# Shaping a Minibinder Against the Cas2 Endoribonuclease

The target was the CRISPR-associated endoribonuclease Cas2 from Hyphomicrobiales, or possibly one domain of it. The binding site comprised a helix bearing alanines, glutamines and arginines, together with the N-terminal loop and nearby strand residues.

Target sequence: MAREHLFVFCYDVASAKARRRMAELLESTGTRVQQSVFEVRTTAARAQALLRRLGQERHVGDSVRMYCLTEEGRARSAASGGAPIPERSEFWLL

Starting minibinder, 66 residues: MIGKAFLFGMSLKEKIEEVRNNIRELERDVERYKKEGSEEAREEIRNLRDALRFFRNMLRSLEAQA

Co-folded model of the target and the binder:
């Protein structure tokens, strides 16, 4: 079995249509943590395929980035303000 | 493009095995999408095959070191 990693995908794209399509692709595989930032736990192979698929939505000047976090890197990461926006509000209802 | 960083800390033998595992996973994904037959599935197969080419090239490079 291929090892899973935590990947951070982020995009900076001008077209609202492209942003929506990228968000739709990323929501099916991961968790939105900022407006244009997603965390995706998957294998390197699937992350690479996802990056190429997102790249098809790019126009000139757009960018999509993917960062692979080691467990140590994740443990040293921090945030200030706000919690990630949950994809569902199921947890908050309980 | 993902670099070789996901292999950090592995021996050469472990790197080869991990890349082979990723290739097998992509191959399984291609076969799954072939069964769907939709336009979206065809796009995904193209992206998976591009990723396969990338990992197969990486495997060949690692095996040359062995």

All structures and binding outcomes described here were computed, not measured.

In the starting model, the binder's N-terminal loop placed I2 and F6 near target A44, and M10 against target R3. The binder's first helix ran past the target's N terminus and on to target A45 and R46. Its second helix lay along the target helix from A44 to Q56. This design served as the first lead, and each trial was made from, and compared with, the current lead.

## Trial 1: N22→L

With N22→L in the binder's first helix, predicted binding was much weaker. The asparagine had rested against target A45 and formed a hydrogen bond to its backbone, whereas the leucine variant could not be placed reliably on the target. Leucine is similar in size but has no side-chain hydrogen-bonding groups, so it probably left a backbone group without a partner. The mutation was dropped.

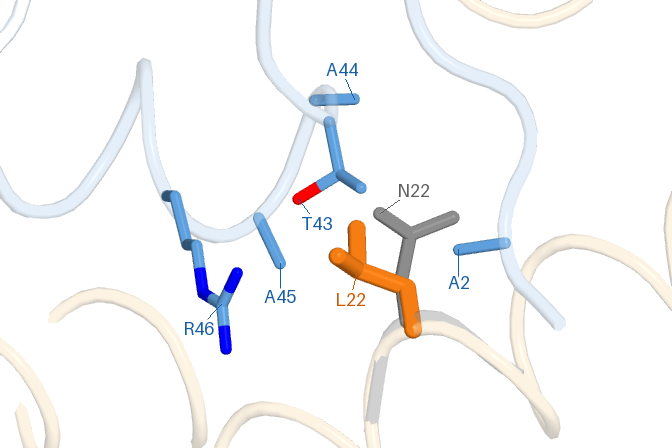
Binder N22→L overlaid on the earlier pose, with the old side chain gray, the new one orange and target residues, including A44 and A45, blue. The close-ups each come from a single predicted structure, whose polar contacts are dashed; the text counts only contacts that most of the models share.

## Trial 2: E18→Q, E25→K and L26→Y

Together, the first-helix mutations E18→Q, E25→K and L26→Y gave far lower predicted affinity. Binder E18 had bonded to the backbone of target R3, and binder L26 had touched target A45. Binder E25 had made a hydrogen bond to target T43 and a salt bridge to target R46.

The variant had no dependable bound arrangement. Lysine may have repelled the arginine, or tyrosine may have crowded the alanine, but no single mutation could be blamed. None was kept.

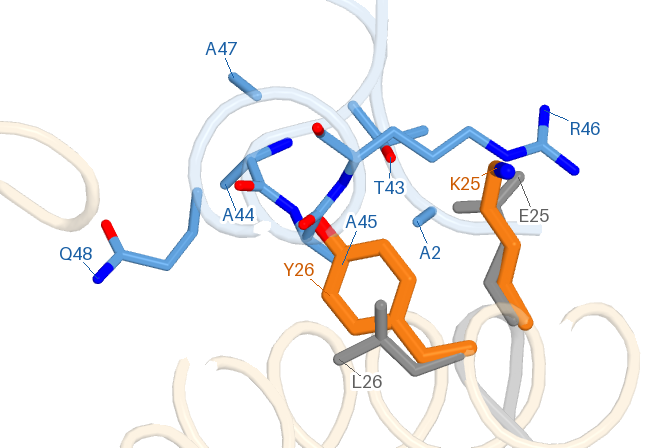
Binder E25→K and L26→Y overlaid on the earlier pose, near target T43, A45 and R46.

## Trial 3: N21→R

The first-helix mutation N21→R was predicted to be very harmful. Binder N21 had lain against target M1 and A2, with a hydrogen bond to the M1 backbone. With arginine, the binder's position became uncertain. A long, positive side chain may have fitted poorly so close to the target's N terminus and R3. The current lead stood.

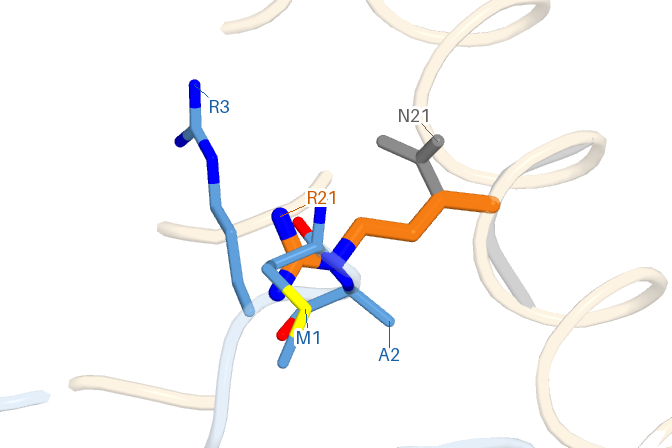
Binder N21→R superimposed on the earlier pose, beside target M1, A2 and R3.

## Trial 4: F55→S

Predicted affinity was much lower after F55→S in the binder's second helix. The phenylalanine had covered target A44, A45 and Q48, and no convincing complex emerged without it. Neighbouring alanines offer a low, nonpolar surface suited to an aromatic ring, and serine was probably too small and polar to cover it. F55 was retained.

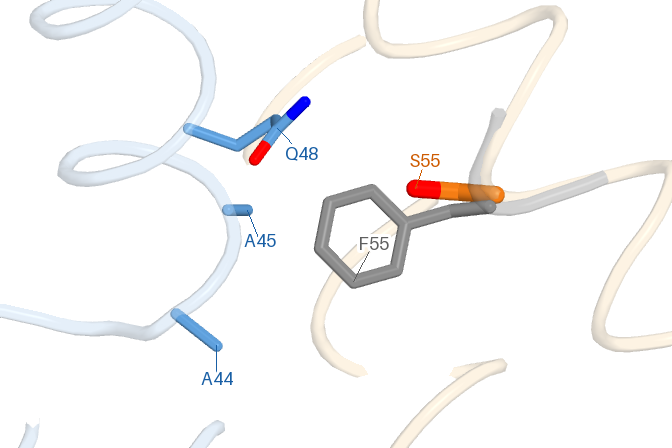
Binder F55→S overlaid on the earlier pose, with target A44, A45 and Q48.

## Trial 5: F8→S, S38→D and F55→Y

Combining the loop mutations F8→S and S38→D with F55→Y made predicted binding far weaker. Neither binder F8 nor S38 had touched the target consistently, so only the change at F55 altered an established contact, that with target A44, A45 and Q48. The variant's placement was unreliable. Because loop mutations can also affect a binder's own shape, this trial alone could not identify the cause. All three were discarded.

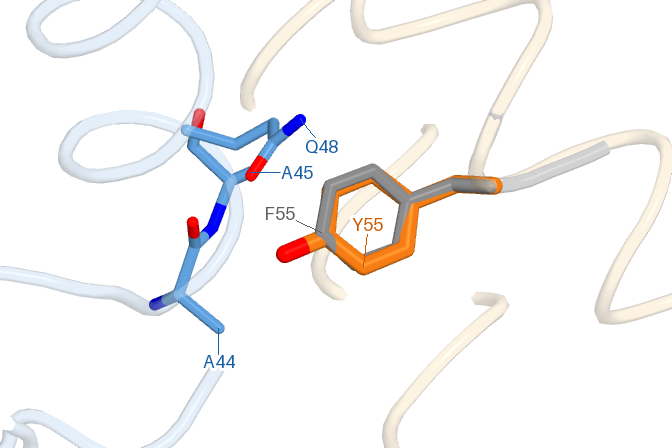
Binder F55→Y superimposed on the earlier pose, with target A44, A45 and Q48.

## Trial 6: F55→Y

On its own, F55→Y gave weaker predicted binding. The binder's original ring had fitted against target A44, A45 and Q48, but the tyrosine variant yielded no trustworthy pose. Its added hydroxyl may have been hard to accommodate on this largely nonpolar patch. The loss was smaller than in trial 5, suggesting that one or both loop mutations had added to the damage there. The current lead was unchanged.

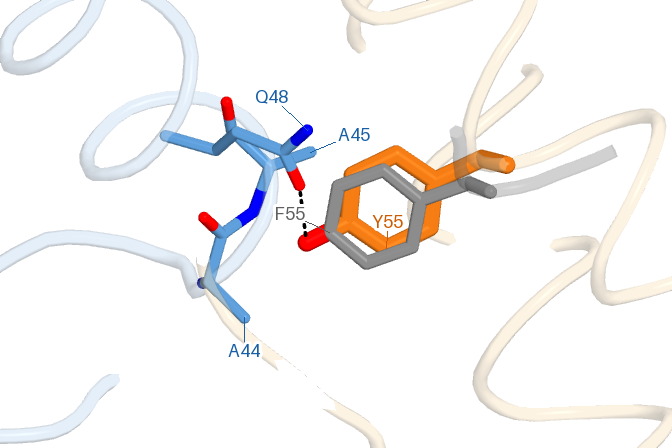
Binder F55→Y beside target A44, A45 and Q48.

## Trial 7: E25→V, D29→E and F55→Y

The set E25→V, D29→E and F55→Y was predicted to be severely harmful. Binder E25 and D29, a turn apart on the first helix, had both formed salt bridges with target R46. The variant removed one acid, lengthened the other and could not be positioned with confidence. It fared worse than F55→Y alone, implicating the first-helix changes in this combination without separating them. The set was rejected.

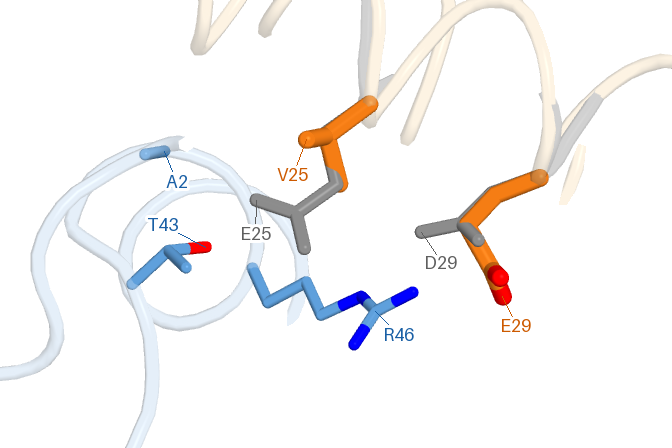
Binder E25→V and D29→E overlaid on the earlier pose, near target A2, T43 and R46.

## Trial 8: F55→I

After F55→I, predicted binding was much weaker. The binder lost the ring that had spanned target A44, A45 and Q48, and its bound position was unresolved. Isoleucine is hydrophobic but shorter and branched. Taken with serine and tyrosine, it suggested that this position needed phenylalanine's reach and flat shape as well as its nonpolar character. The current lead kept F55.

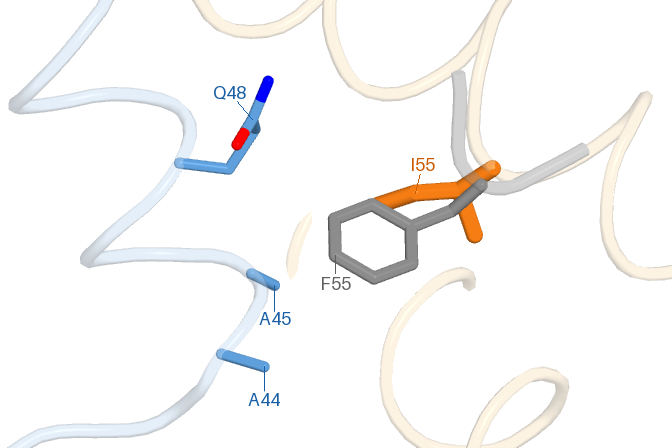
Binder F55→I laid over the earlier pose, with target A44, A45 and Q48.

## Trial 9: E18→V

The first-helix mutation E18→V left predicted affinity far lower. Binder E18 had contacted target A2 and R3 and made a hydrogen bond to the R3 backbone. No reliable complex was obtained with valine, whose short hydrocarbon side chain probably could not secure the target's N-terminal loop. The mutation was set aside.

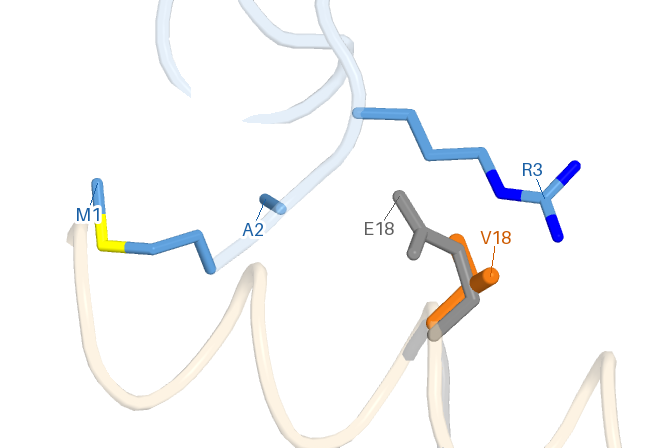
Binder E18→V overlaid on the earlier pose, beside target M1, A2 and R3.

## Trial 10: L26→N

Much weaker predicted binding followed L26→N in the binder's first helix. Leucine had sat against target A45, while the asparagine variant had no well-defined pose. An amide is costly to remove from water, and an alanine methyl group offers no hydrogen bond in return, which may explain the loss. L26 stayed.

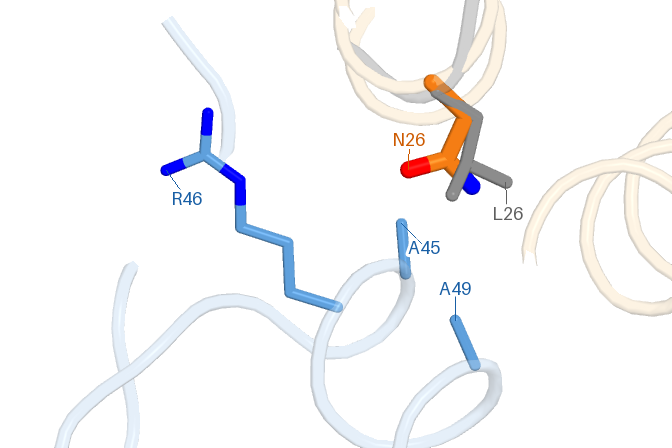
Binder L26→N superimposed on the earlier pose, near target A45, R46 and A49.

## Trial 11: N47→I

With N47→I in the binder's second helix, predicted binding was stronger. Asparagine had made a hydrogen bond to target Q56, whereas isoleucine nestled among target A49, R52, R53 and Q56. Arginine and glutamine have hydrocarbon stems beneath their polar tips, and covering these along with the alanine was probably worth more than the lost bond.

Elsewhere, binder E44 gained a salt bridge to target R53, and binder F8 met target T70. This variant became the current lead.

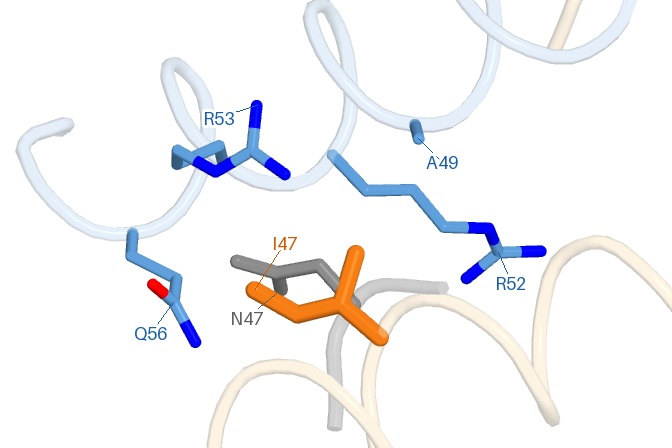
Binder N47→I with target A49, R52, R53 and Q56.

## Trial 12: E25→Q

Predicted affinity was far lower with E25→Q in the first helix. Binder E25 had bonded to target T43 and paired with target R46, and the glutamine variant could not be placed dependably. Glutamine may have kept the cost of confining a long polar side chain while losing the salt bridge that repaid it. It was not carried forward.

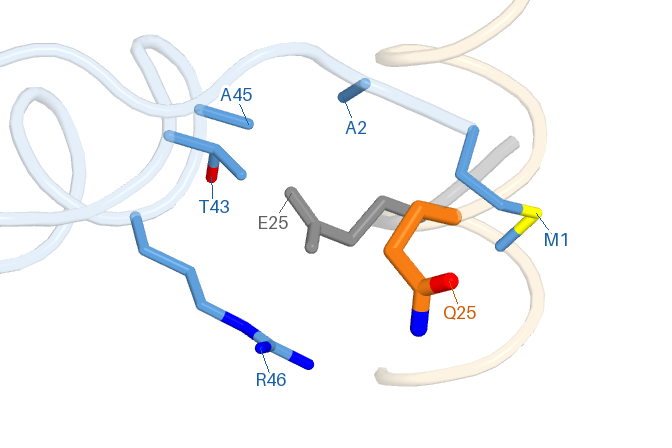
Binder E25→Q overlaid on the earlier pose, near target T43, A45 and R46.

## Trial 13: E44→N

The second-helix mutation E44→N was predicted to be harmless, with no clear gain. Binder E44 had formed a salt bridge with target R53, which asparagine only grazed. The contact between binder F8 and target T70 also disappeared. Both interactions had arrived in trial 11, so their apparent dispensability pointed to the isoleucine's own packing as the source of that gain. The current lead retained E44.

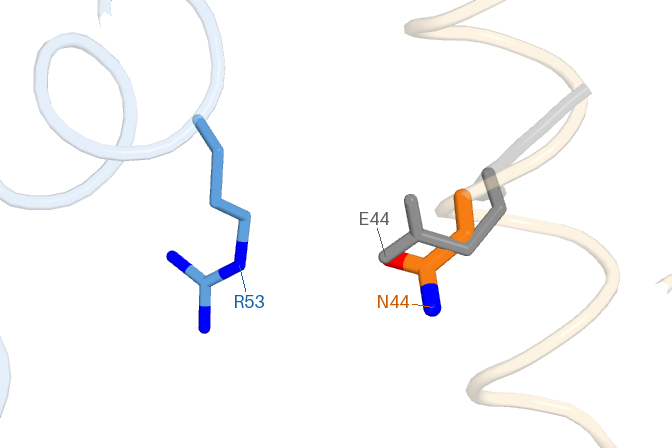
Binder E44→N beside target R53.

## Trial 14: E27→Q

After E27→Q in the binder's first helix, predicted binding was about the same. Neither side chain made a lasting contact with the target. Unlike the identical substitution at binder position 25, this one removed a charge away from the interface, which probably explained the tolerance. The current lead stood.

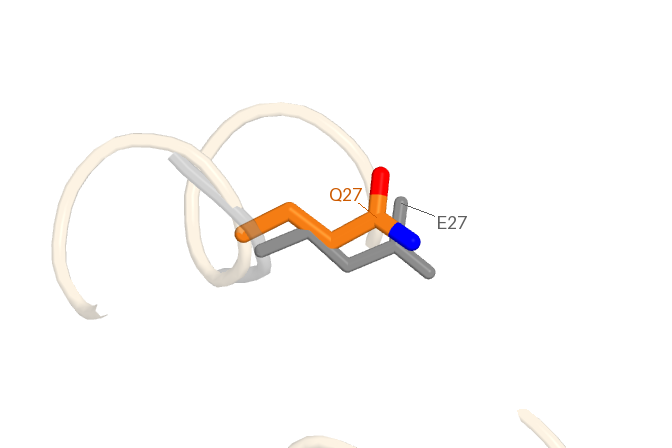
Binder E27→Q, with no target residue near enough to be drawn.

## Trial 15: R28→L

The first-helix mutation R28→L left predicted affinity essentially unchanged. Binder R28 had only brushed target M1, and leucine made no consistent contact. Added hydrophobicity apparently offered little without a surface to cover, and the mutation was not adopted.

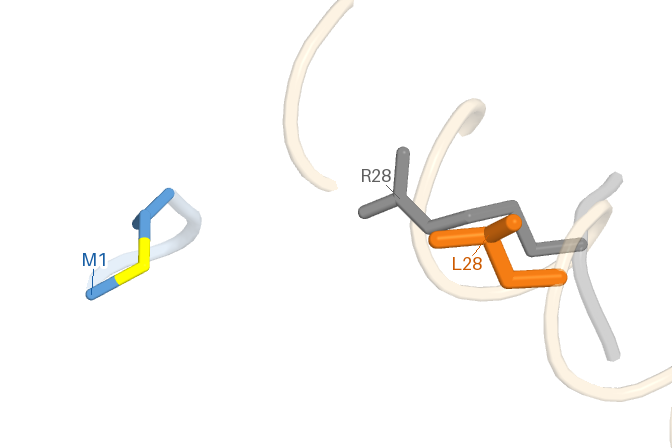
Binder R28→L near target M1.

## Trial 16: F6→D

In the binder's N-terminal loop, F6→D was predicted to be highly harmful. The ring had lain against target H5 and A44, and the aspartate variant lacked a credible pose. A short, charged side chain probably could not replace that packing, suggesting that the loop contributed alongside the helices. F6 was kept.

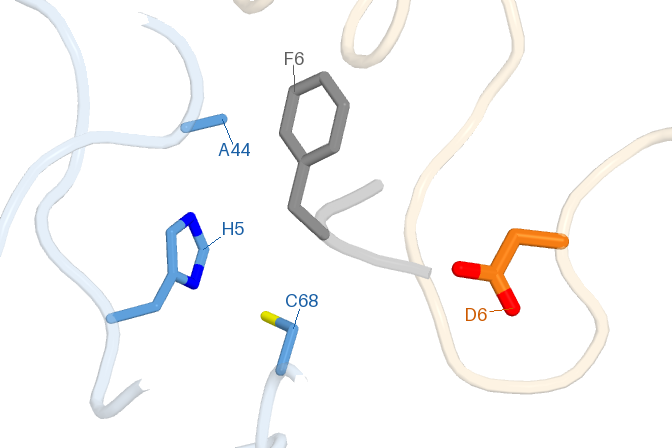
Binder F6→D laid over the earlier pose, with target H5, A44 and C68.

## Trial 17: I2→F

Predicted affinity was higher after I2→F in the same loop. Binder I2 had touched target F7, A44, Q48 and M66, and its backbone had bonded to Q48. In this comparison, phenylalanine held no persistent contact. Binder F54 regained its packing against target Q48, while binder M1 lost contact with target R52. These changes did not readily explain the gain. The variant became the current lead, carrying I2→F and N47→I.

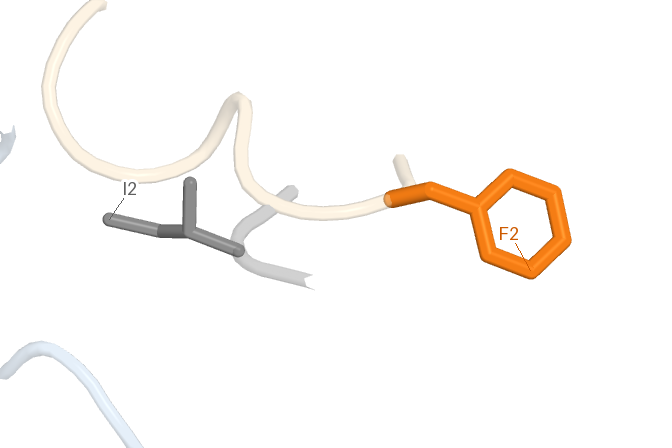
Binder I2→F, with the old binder overlaid on the new pose and no target residue close enough to be drawn.

## Trial 18: N21→A, E25→V and L48→I

Together, N21→A, E25→V and L48→I were predicted to be helpful. On the binder's first helix, A21 kept contact with target A2 but not M1. Binder V25 gave up the glutamate's bonds to target T43 and R46, and instead sat against target A45 and R46. On the second helix, binder L48 had skimmed target A49. Its replacement made no steady contact, but binder A51 now rested on that alanine.

Nonpolar packing by valine may have compensated for the missing salt bridge in a way that glutamine could not. However, none of these mutations was tested alone, and E25→V had also appeared in the unfavorable combination of trial 7. All three were carried forward.

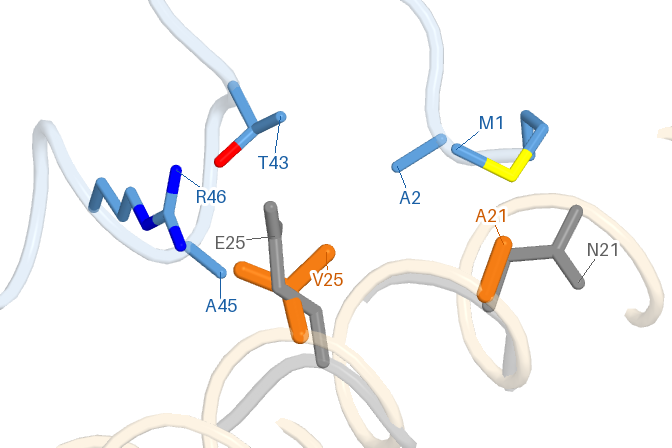
Binder E25→V and N21→A with target M1, A2, T43, A45 and R46.

## The resulting design

The best design overall came from trial 18 and carried I2→F, N21→A, E25→V, N47→I and L48→I. Its predicted binding was far stronger than that of the starting design.

Final sequence: MFGKAFLFGMSLKEKIEEVRANIRVLERDVERYKKEGSEEAREEIRIIRDALRFFRNMLRSLEAQA

Its interface was modelled with confidence. In this model, binder N22 bonded to the backbones of target A44 and A45, and binder E43 bonded to target Q56. Binder F2 touched target M66, although that contact had not been steady in trial 17.

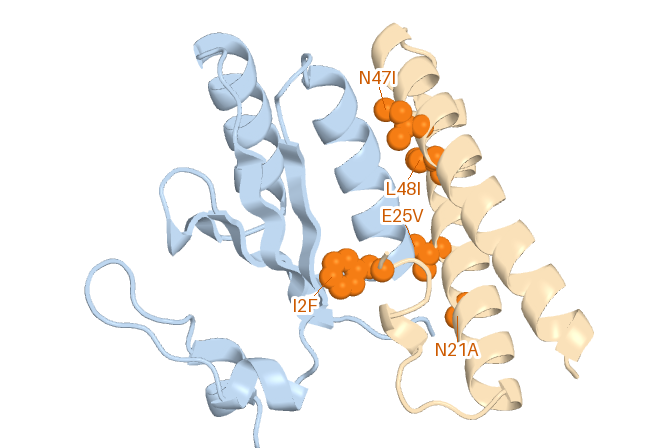
The final complex, with the target pale blue, the binder pale orange and side chains that differ from the start shown as orange spheres.

## What this target wants from a binder

The predictions favored nonpolar coverage of the target helix. Around target A44 and A45, this meant phenylalanines at binder positions 6 and 55 and leucine at 26. Farther along, it meant binder I47 among target A49, R52, R53 and Q56. They also favored polar side chains where the target offered its backbone, with binder E18 reaching target R3 and binder N22 reaching target A44 and A45.

Charge pairing mattered less uniformly. Binder D29 kept its salt bridge to target R46 but was never tested alone, while the bridge from binder E44 appeared dispensable. Binder position 25 accepted glutamate, or valine in the company of A21 and I48.

The predictions argued against serine, isoleucine or tyrosine at binder position 55, aspartate at 6, asparagine at 26, arginine at 21 and glutamine at 25. They likewise disfavored trading the hydrogen-bonding side chains at binder positions 18 and 22 for hydrocarbon ones.